# A nanobody against Paramecium programmed cell death protein 5

The target is programmed cell death protein 5 from Paramecium, or possibly one domain of it. The site is largely helical, with a connecting loop, and mixes nonpolar side chains with charged ones.

Target sequence: MDQLDQKQLEQLKQQQAQKEQMEEIKKSILTQILTPEAKQRLANIKLVKPEKAELIEVQLCQWAKQGKITNQLSEDELIKLLEAAEGQKKQETKVTFQRRKLSSDDDDDI

Starting nanobody (VHH), numbered sequentially rather than by an antibody scheme: DVQLVESGGGSVQAGGSLRLSCAASGRTSGILEVAWFRQAPGKEREFVVAIILVLGHTSYADSVKGRFTISVDNAKDTVYLQMNSLKPEDTAVYYCAAQLFGSGRADEFDYWGLGTQVTVSS

Folding the sequences together gives this model.
Amino acid sequence: MDQLDQKQLEQLKQQQAQKEQMEEIKKSILTQILTPEAKQRLANIKLVKPEKAELIEVQLCQWAKQGKITNQLSEDELIKLLEAAEGQKKQETKVTFQRRKLSSDDDDDI
Amino acid sequence: DVQLVESGGGSVQAGGSLRLSCAASGRTSGILEVAWFRQAPGKEREFVVAIILVLGHTSYADSVKGRFTISVDNAKDTVYLQMNSLKPEDTAVYYCAAQLFGSGRADEFDYWGLGTQVTVSS
């Protein structure tokens, strides 16, 4: 009876250590592939929307492991990724006709 | 809810070129990644190329590097695959696939086209 309880407890400790190791690997990858500004932005998002932040972190780590991320992601690129991942097609970050005056029917957007 | 339609397949002699198109429609603004896969008769489907749309990052299978080029026309919600120096081994049905907000698996894509046949003869 007591030996089974000790074995189950030891298995739980091993599972916890594996989870902590995986979190450290994830953080190491994210530190390599995110600029300091992007890393700080992701940390702030994690405070407000931890579920969404975790999904983005997993996606980024998977792309990094597949060799699909060759340059560090900027804060702007991270924001674009987060907006795409929401599944809502909102262009709230920037207007589509910035600095475009060539073929607009309205040269004066203000 | 995204629909993908491939076009541009056909028959060509070895050394020739083809340009495949993948037109996306529906709720396309949520697409994170587009990829091309191919499947020859009796073989498993294999990865060809992918692009992470938001980042512009591309990755190619070794068998097609230097011969195939992926590109995007955001105004038309269309992804292109330019295939040059085609070989008989490139004969397959080519599928376009799109991933919205991703799962954990490298080839787990949410939407797939019906495919377009590419045949390369000697």
């Amino acid at each position: 009876m007591d030996q089974l309880d000790q074995k189950q407890l030891e298995q739980l400790k091993q599972q916890q250590a594996q989870k902590e190791q995986m979190e450290e690997i994830k953080k190491s990858i994210l530190t390599q592939i995110l600029t300091p500004e992007a890393k700080q932005r992701l940390a702030n998002i994690k405070l407000v929307k931890p579920e969404k932040a975790e999904l983005i972190e997993v996606q980024l780590c998977q792309w990094a492991k597949q060799g699909k991320i060759t340059n560090q992601l900027s804060e702007d690129e991270l924001i674009k990724l987060l907006e795409a991942a929401e599944g809502q097609k909102k262009q709230e970050t920037k207007v589509t006709f910035q600095r475009r005056k060539l073929s607009s029917d309205d040269d004066d957007d203000i | 809810d995204v629909q993908l339609v491939e076009s541009g397949g056909g028959s060509v002699q070895a050394g020739g070129s083809l340009r495949l198109s993948c037109a996306a429609s529906g709720r396309t603004s949520g697409i994170l990644e587009v990829a091309w896969f191919r499947q020859a008769p009796g073989k498993e489907r294999e990865f060809v190329v992918a692009i992470i749309l938001v980042l512009g990052h591309t990755s190619y299978a070794d068998s097609v590097k230097g011969r195939f080029t992926i590109s995007v026309d955001n105004a038309k919600d269309t992804v292109y695959l330019q295939m040059n120096s085609l070989k008989p081994e490139d004969t397959a049905v080519y599928y376009c696939a799109a991933q919205l907000f991703g799962s954990g698996r490298a080839d787990e894509f949410d939407y797939w086209g019906l495919g377009t046949q590419v045949t390369v003869s000697s």

In the starting binder's CDR1, Leu32 rests against target Trp63, Leu81 and Ala84, while Glu33 forms a hydrogen bond to target Trp63 and a salt bridge with Lys68. In CDR2, Ile52 meets target Trp63, Val54 meets target Lys80, and Leu55 lies against target Leu73 and Glu77. Phe101 of CDR3 covers target Leu55, Ile56 and Ala85. All structures and effects on binding here are computed, and none has been tested by experiment.

Step 1. His57Trp, in CDR2, outperforms the starting design in silico and becomes the running best. The histidine's hydrogen bond to the backbone of target Lys68 gives way to packing against Ile69, Leu73 and Glu77, with a hydrogen bond to Glu77. The indole probably suits this patch by combining a broad nonpolar face with an NH donor. Binder Arg27 and Ser29 also engage target Gln91, and binder Leu55 reaches target Leu81.

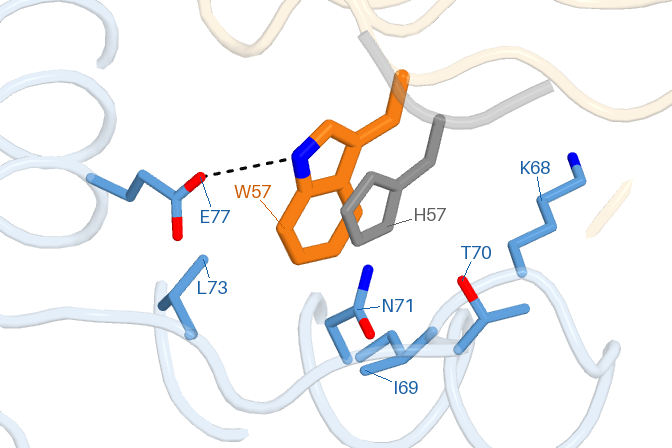
His57Trp, with the old side chain gray, the new one orange, and target residues including Lys68, Ile69, Leu73 and Glu77 blue. In every panel, a dashed line is a polar contact in that particular model; only those that persist from model to model count as bonds in the text.

Step 2. For Ile52Ser, in CDR2, the predicted effect is strongly negative. Isoleucine lies against target Trp63, whereas the serine variant cannot be placed reliably on the target. A small polar group is probably a poor cover for the aromatic ring.

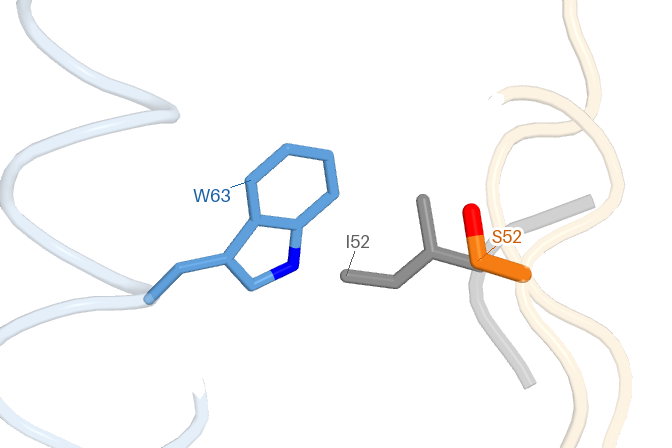
Ile52Ser beside target Trp63.

Step 3. Arg27Tyr in CDR1 and Gln99Glu in CDR3 together underperform in silico. Arginine packs against target Gln91, but tyrosine only grazes it and Gly87. The glutamate loses the glutamine's faint contact with target Gln59. Either mutation could be responsible.

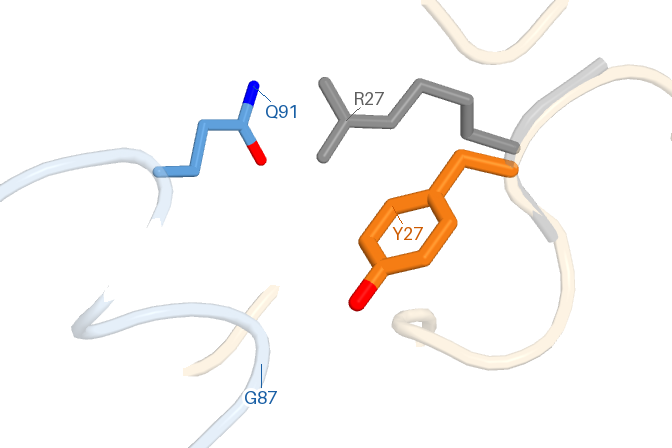
Arg27Tyr near target Gly87 and Gln91, with the old binder superposed on the new pose.

Step 4. Leu55Phe, in CDR2, is about neutral in the model, so leucine stays. The ring retains target Leu73 and Glu77 but not Leu81, and some packing elsewhere lapses, including that of binder Trp57 against target Glu77. The added bulk seems tolerated but brings no advantage.

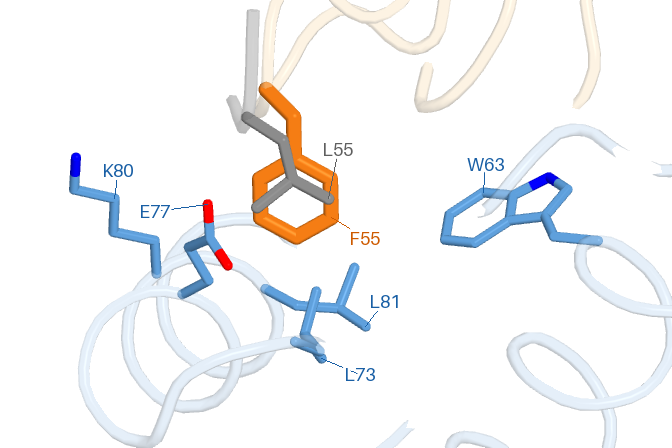
Leu55Phe among target Trp63, Leu73, Glu77, Lys80 and Leu81.

Step 5. With Leu55Ile at the same binder position, the modelled interface deteriorates. Isoleucine keeps target Glu77 and Leu81 but loses Leu73. The pose shifts, parting binder Leu32 from target Gln59 and binder Ala106 from target Gln62. Since leucine and phenylalanine both reach Leu73, branching next to the backbone may be the difficulty.

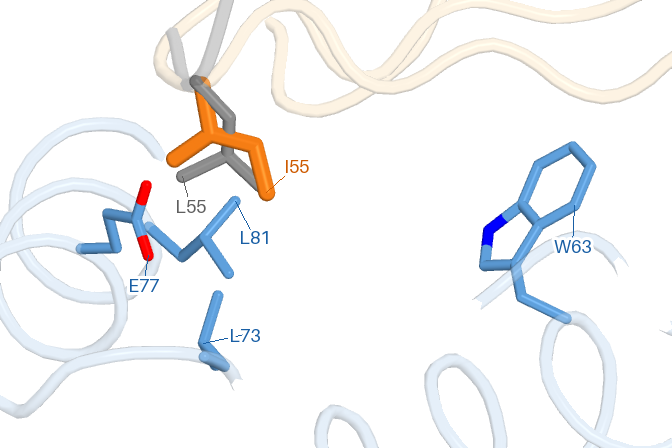
Leu55Ile with target Trp63, Leu73, Glu77 and Leu81.

Step 6. Ser29Asn in CDR1, paired with Ser59Lys in CDR2, underperforms badly in silico. Beforehand, binder Ser29 hydrogen-bonds to target Gln91 and binder Ser59 brushes target Lys68. Afterwards, no dependable pose emerges. Repulsion between the lysines is plausible, but the pairing leaves the cause open.

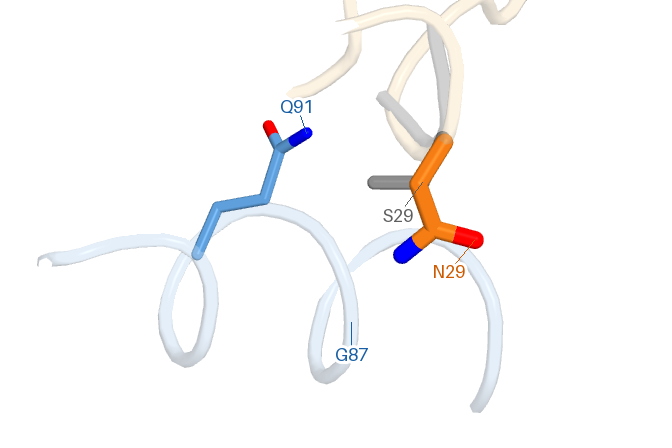
Ser29Asn near target Gly87 and Gln91, with the variant superposed on the earlier pose.

Step 7. Val54Ala, in CDR2, has a positive predicted effect and joins Trp57 in the running best. Alanine keeps the contact with target Lys80 and gives up Leu81. Binder Glu33 now packs against target Trp63, and binder Gln99 hydrogen-bonds to target Gln59, although binder Leu32 leaves Gln59 and binder Phe101 loses a backbone hydrogen bond to target Gln88. The smaller side chain may let its neighbours settle more favorably.

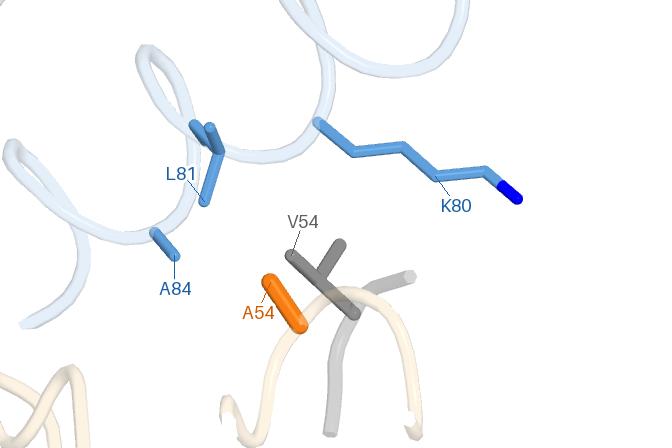
Val54Ala facing target Lys80, Leu81 and Ala84.

Step 8. When Leu32Phe in CDR1 is combined with Ser59Gly in CDR2, the modelled interface deteriorates sharply. In the running best, the leucine sits against target Ala84 and Ala85 and the serine against target Lys68, but the variant has no convincing placement. The ring may crowd the target helix, or glycine may loosen CDR2.

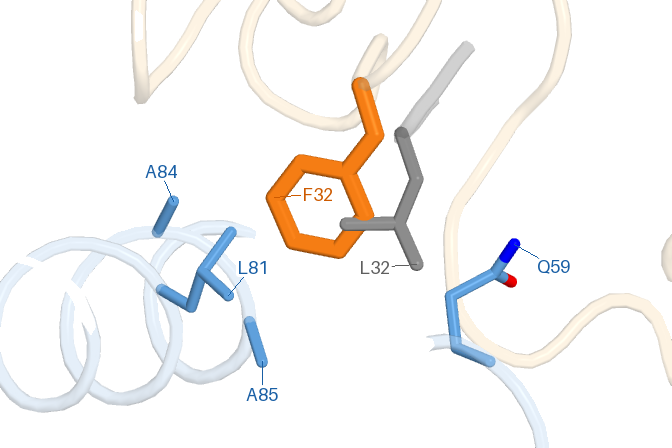
Leu32Phe with target Gln59, Leu81, Ala84 and Ala85.

Step 9. Phe101Ile, in CDR3, leaves the prediction essentially unchanged and is not carried forward. Both side chains cover target Leu55, Ile56 and Ala85, which suggests that this nonpolar patch does not require an aromatic partner.

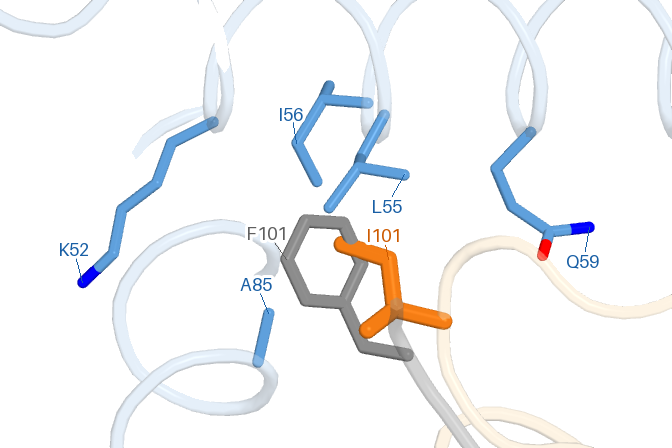
Phe101Ile among target Lys52, Leu55, Ile56, Gln59 and Ala85.

Step 10. The predicted effect of Gly30Trp, in CDR1, is negative. Glycine only skims target Ala84 and Gln88, while tryptophan packs against Gln88 and Gln91 and makes a backbone hydrogen bond to Gln88. Framework Phe47 of the binder, however, loses target Lys68. The local gains may come at the expense of the fit elsewhere.

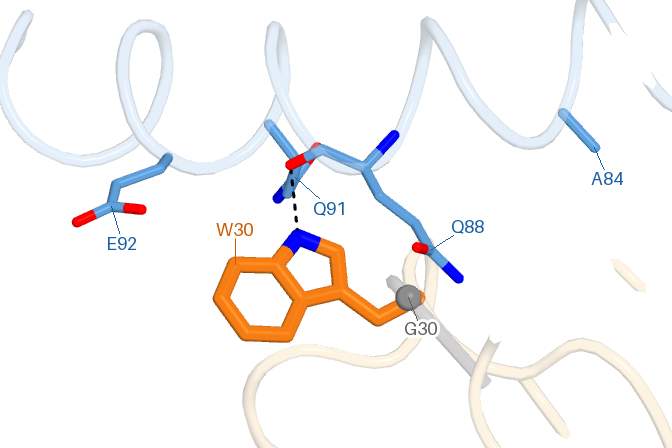
Gly30Trp near target Ala84, Gln88, Gln91 and Glu92.

Step 11. Ile52Val and Ala54Pro, both in CDR2, underperform by a wide margin in silico. The new residues still meet target Trp63 and Lys80, respectively, and binder Leu32 and Trp57 gain packing. Yet binder Glu33 loses its hydrogen bond to target Trp63 and its packing against Trp63 and Lys68. That disruption may explain the result, though it cannot be assigned to either mutation alone.

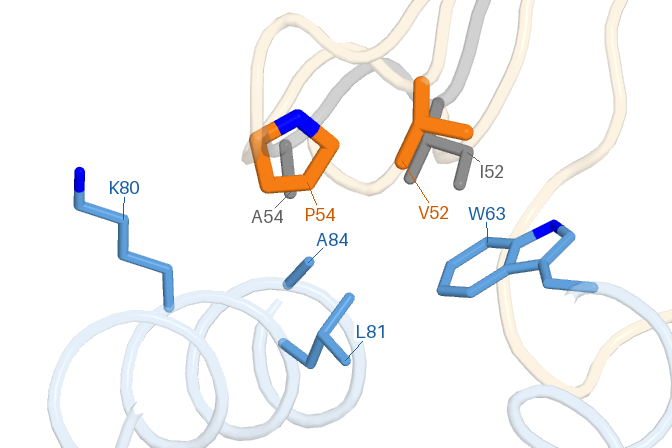
Ile52Val and Ala54Pro with target Trp63, Lys80, Leu81 and Ala84.

Step 12. Gly30Arg, in CDR1, makes the modelled interface deteriorate. Faint contact with target Ala84 and Gln88 becomes equally faint contact with Gly87, and the pose moves. Binder Trp57 gains a hydrogen bond to target Glu77, but binder Glu33 and Phe47 lose packing against target Trp63 and Lys68, respectively, and binder Gln99 loses its hydrogen bond. The long side chain appears to unsettle the binder without anchoring itself.

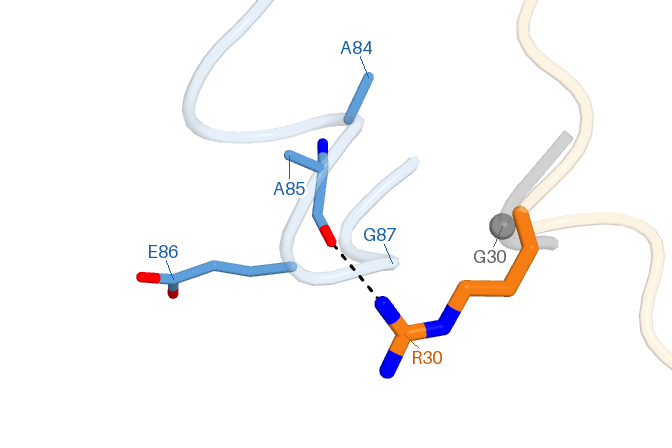
Gly30Arg alongside target Ala84, Ala85, Glu86 and Gly87.

Step 13. Asp107Glu, in CDR3, makes no appreciable difference in silico, and aspartate is retained. Packing against target Gln62 is replaced by a glancing contact with Gln66, so the original contact probably contributes little.

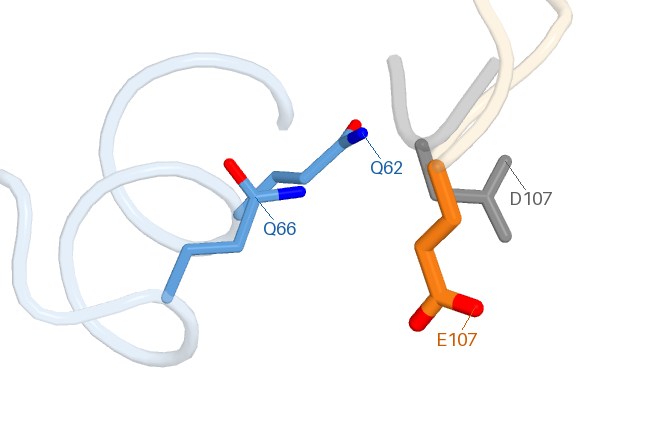
Asp107Glu near target Gln62 and Gln66.

Step 14. For Ser29Ala, in CDR1, the predicted effect is roughly neutral, and the running best stands. By now the serine only grazes target Ala84, Gly87 and Gln91, and alanine lies as loosely by Gly87, Gln88 and Gln91. The hydroxyl appears dispensable.

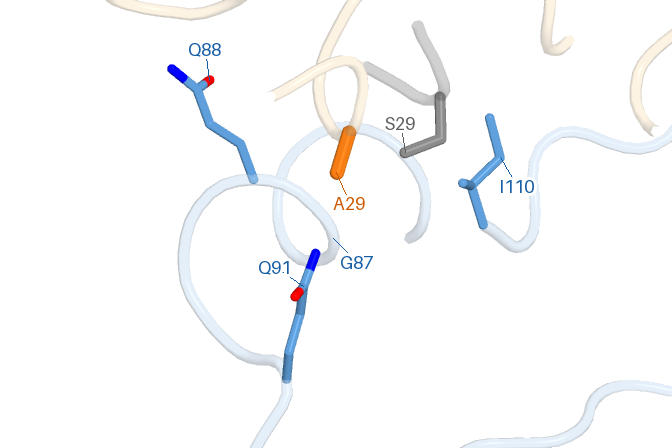
Ser29Ala near target Gly87, Gln88 and Gln91.

Step 15. With Ala54Met, in CDR2, the modelled interface deteriorates severely. Methionine meets target Lys80 as alanine does, and binder Leu32 and Phe101 gain contact with target Gln59. As in step 11, though, binder Glu33 loses its hydrogen bond to target Trp63 and its packing against Trp63 and Lys68. Bulk at position 54 may lever the glutamate away from these partners.

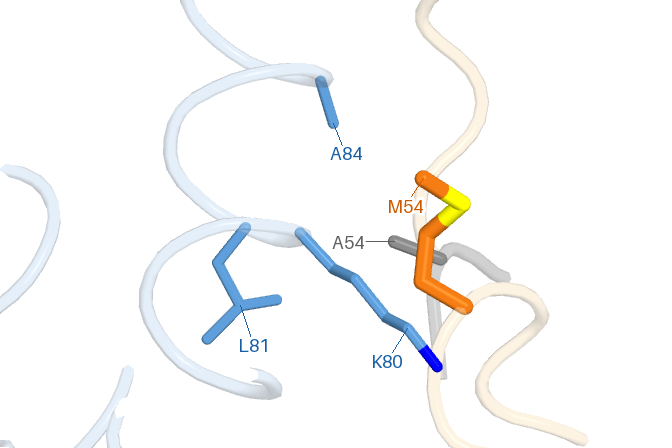
Ala54Met facing target Lys80, Leu81 and Ala84.

Step 16. Ser59Thr in CDR2 and Gln99Leu in CDR3 together outperform the running best in silico, and both are carried forward. Threonine packs against target Lys68 as serine does. Leucine trades the glutamine's hydrogen bond to target Gln59 for light contact with Gln59 and Trp63. These contacts do not explain the gain, and neither mutation is tested alone.

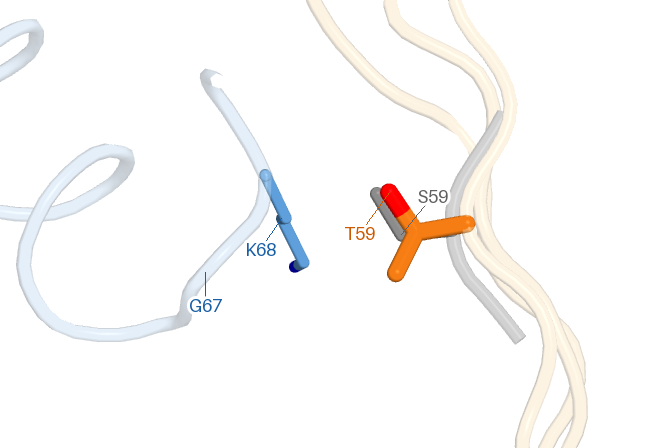
Ser59Thr beside target Gly67 and Lys68.

Step 17. Gly30Gln, in CDR1, has a strongly negative predicted effect and is discarded. Glycine lies lightly against target Ala84 and Gly87, whereas the variant yields no trustworthy pose. Since aromatic, charged and neutral polar replacements all fare worse, the loop may depend on glycine's small size or backbone freedom.

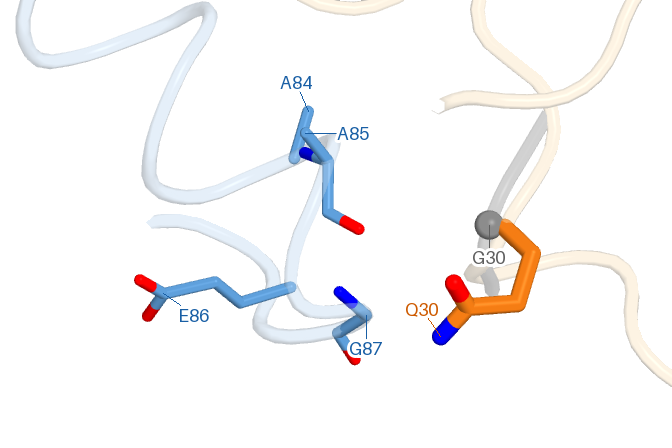
Gly30Gln near target Ala84 to Gly87, with the variant superposed on the earlier pose.

The best design overall is that of step 16, carrying Val54Ala, His57Trp, Ser59Thr and Gln99Leu. It far outperforms the starting design in silico, and its interface is predicted with confidence.

Final sequence: DVQLVESGGGSVQAGGSLRLSCAASGRTSGILEVAWFRQAPGKEREFVVAIILALGWTTYADSVKGRFTISVDNAKDTVYLQMNSLKPEDTAVYYCAALLFGSGRADEFDYWGLGTQVTVSS

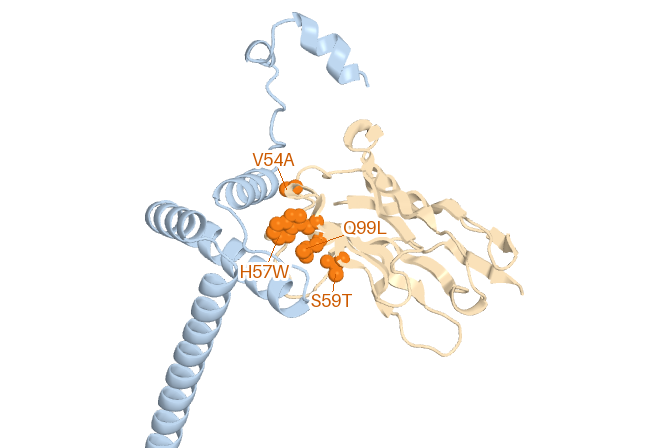
The final complex, with the target pale blue, the binder pale orange, and side chains that differ from the start as orange spheres.

The predictions favor a binder built around target Trp63 and Lys68. Binder Ile52 supplies nonpolar cover for the ring, Glu33 supplies a hydrogen bond and a salt bridge, and Phe47 and Thr59 lie against the lysine. Nearby, the models prefer tryptophan at binder position 57, across target Ile69, Leu73 and Glu77, with leucine or phenylalanine at binder position 55 and a small alanine at 54. Binder Leu32 and a hydrophobic residue at 101, either phenylalanine or isoleucine, cover the nonpolar helical surface. Binder Thr59 and Leu99 are supported only as a pair.

In the binder, the predictions argue against a small polar residue at 52, bulk at 54, isoleucine at 55 and large replacements for Gly30, while conservative changes at 29 and 107 matter little. They favor preserving the fit around target Trp63 and Lys68 over adding contacts at the rim.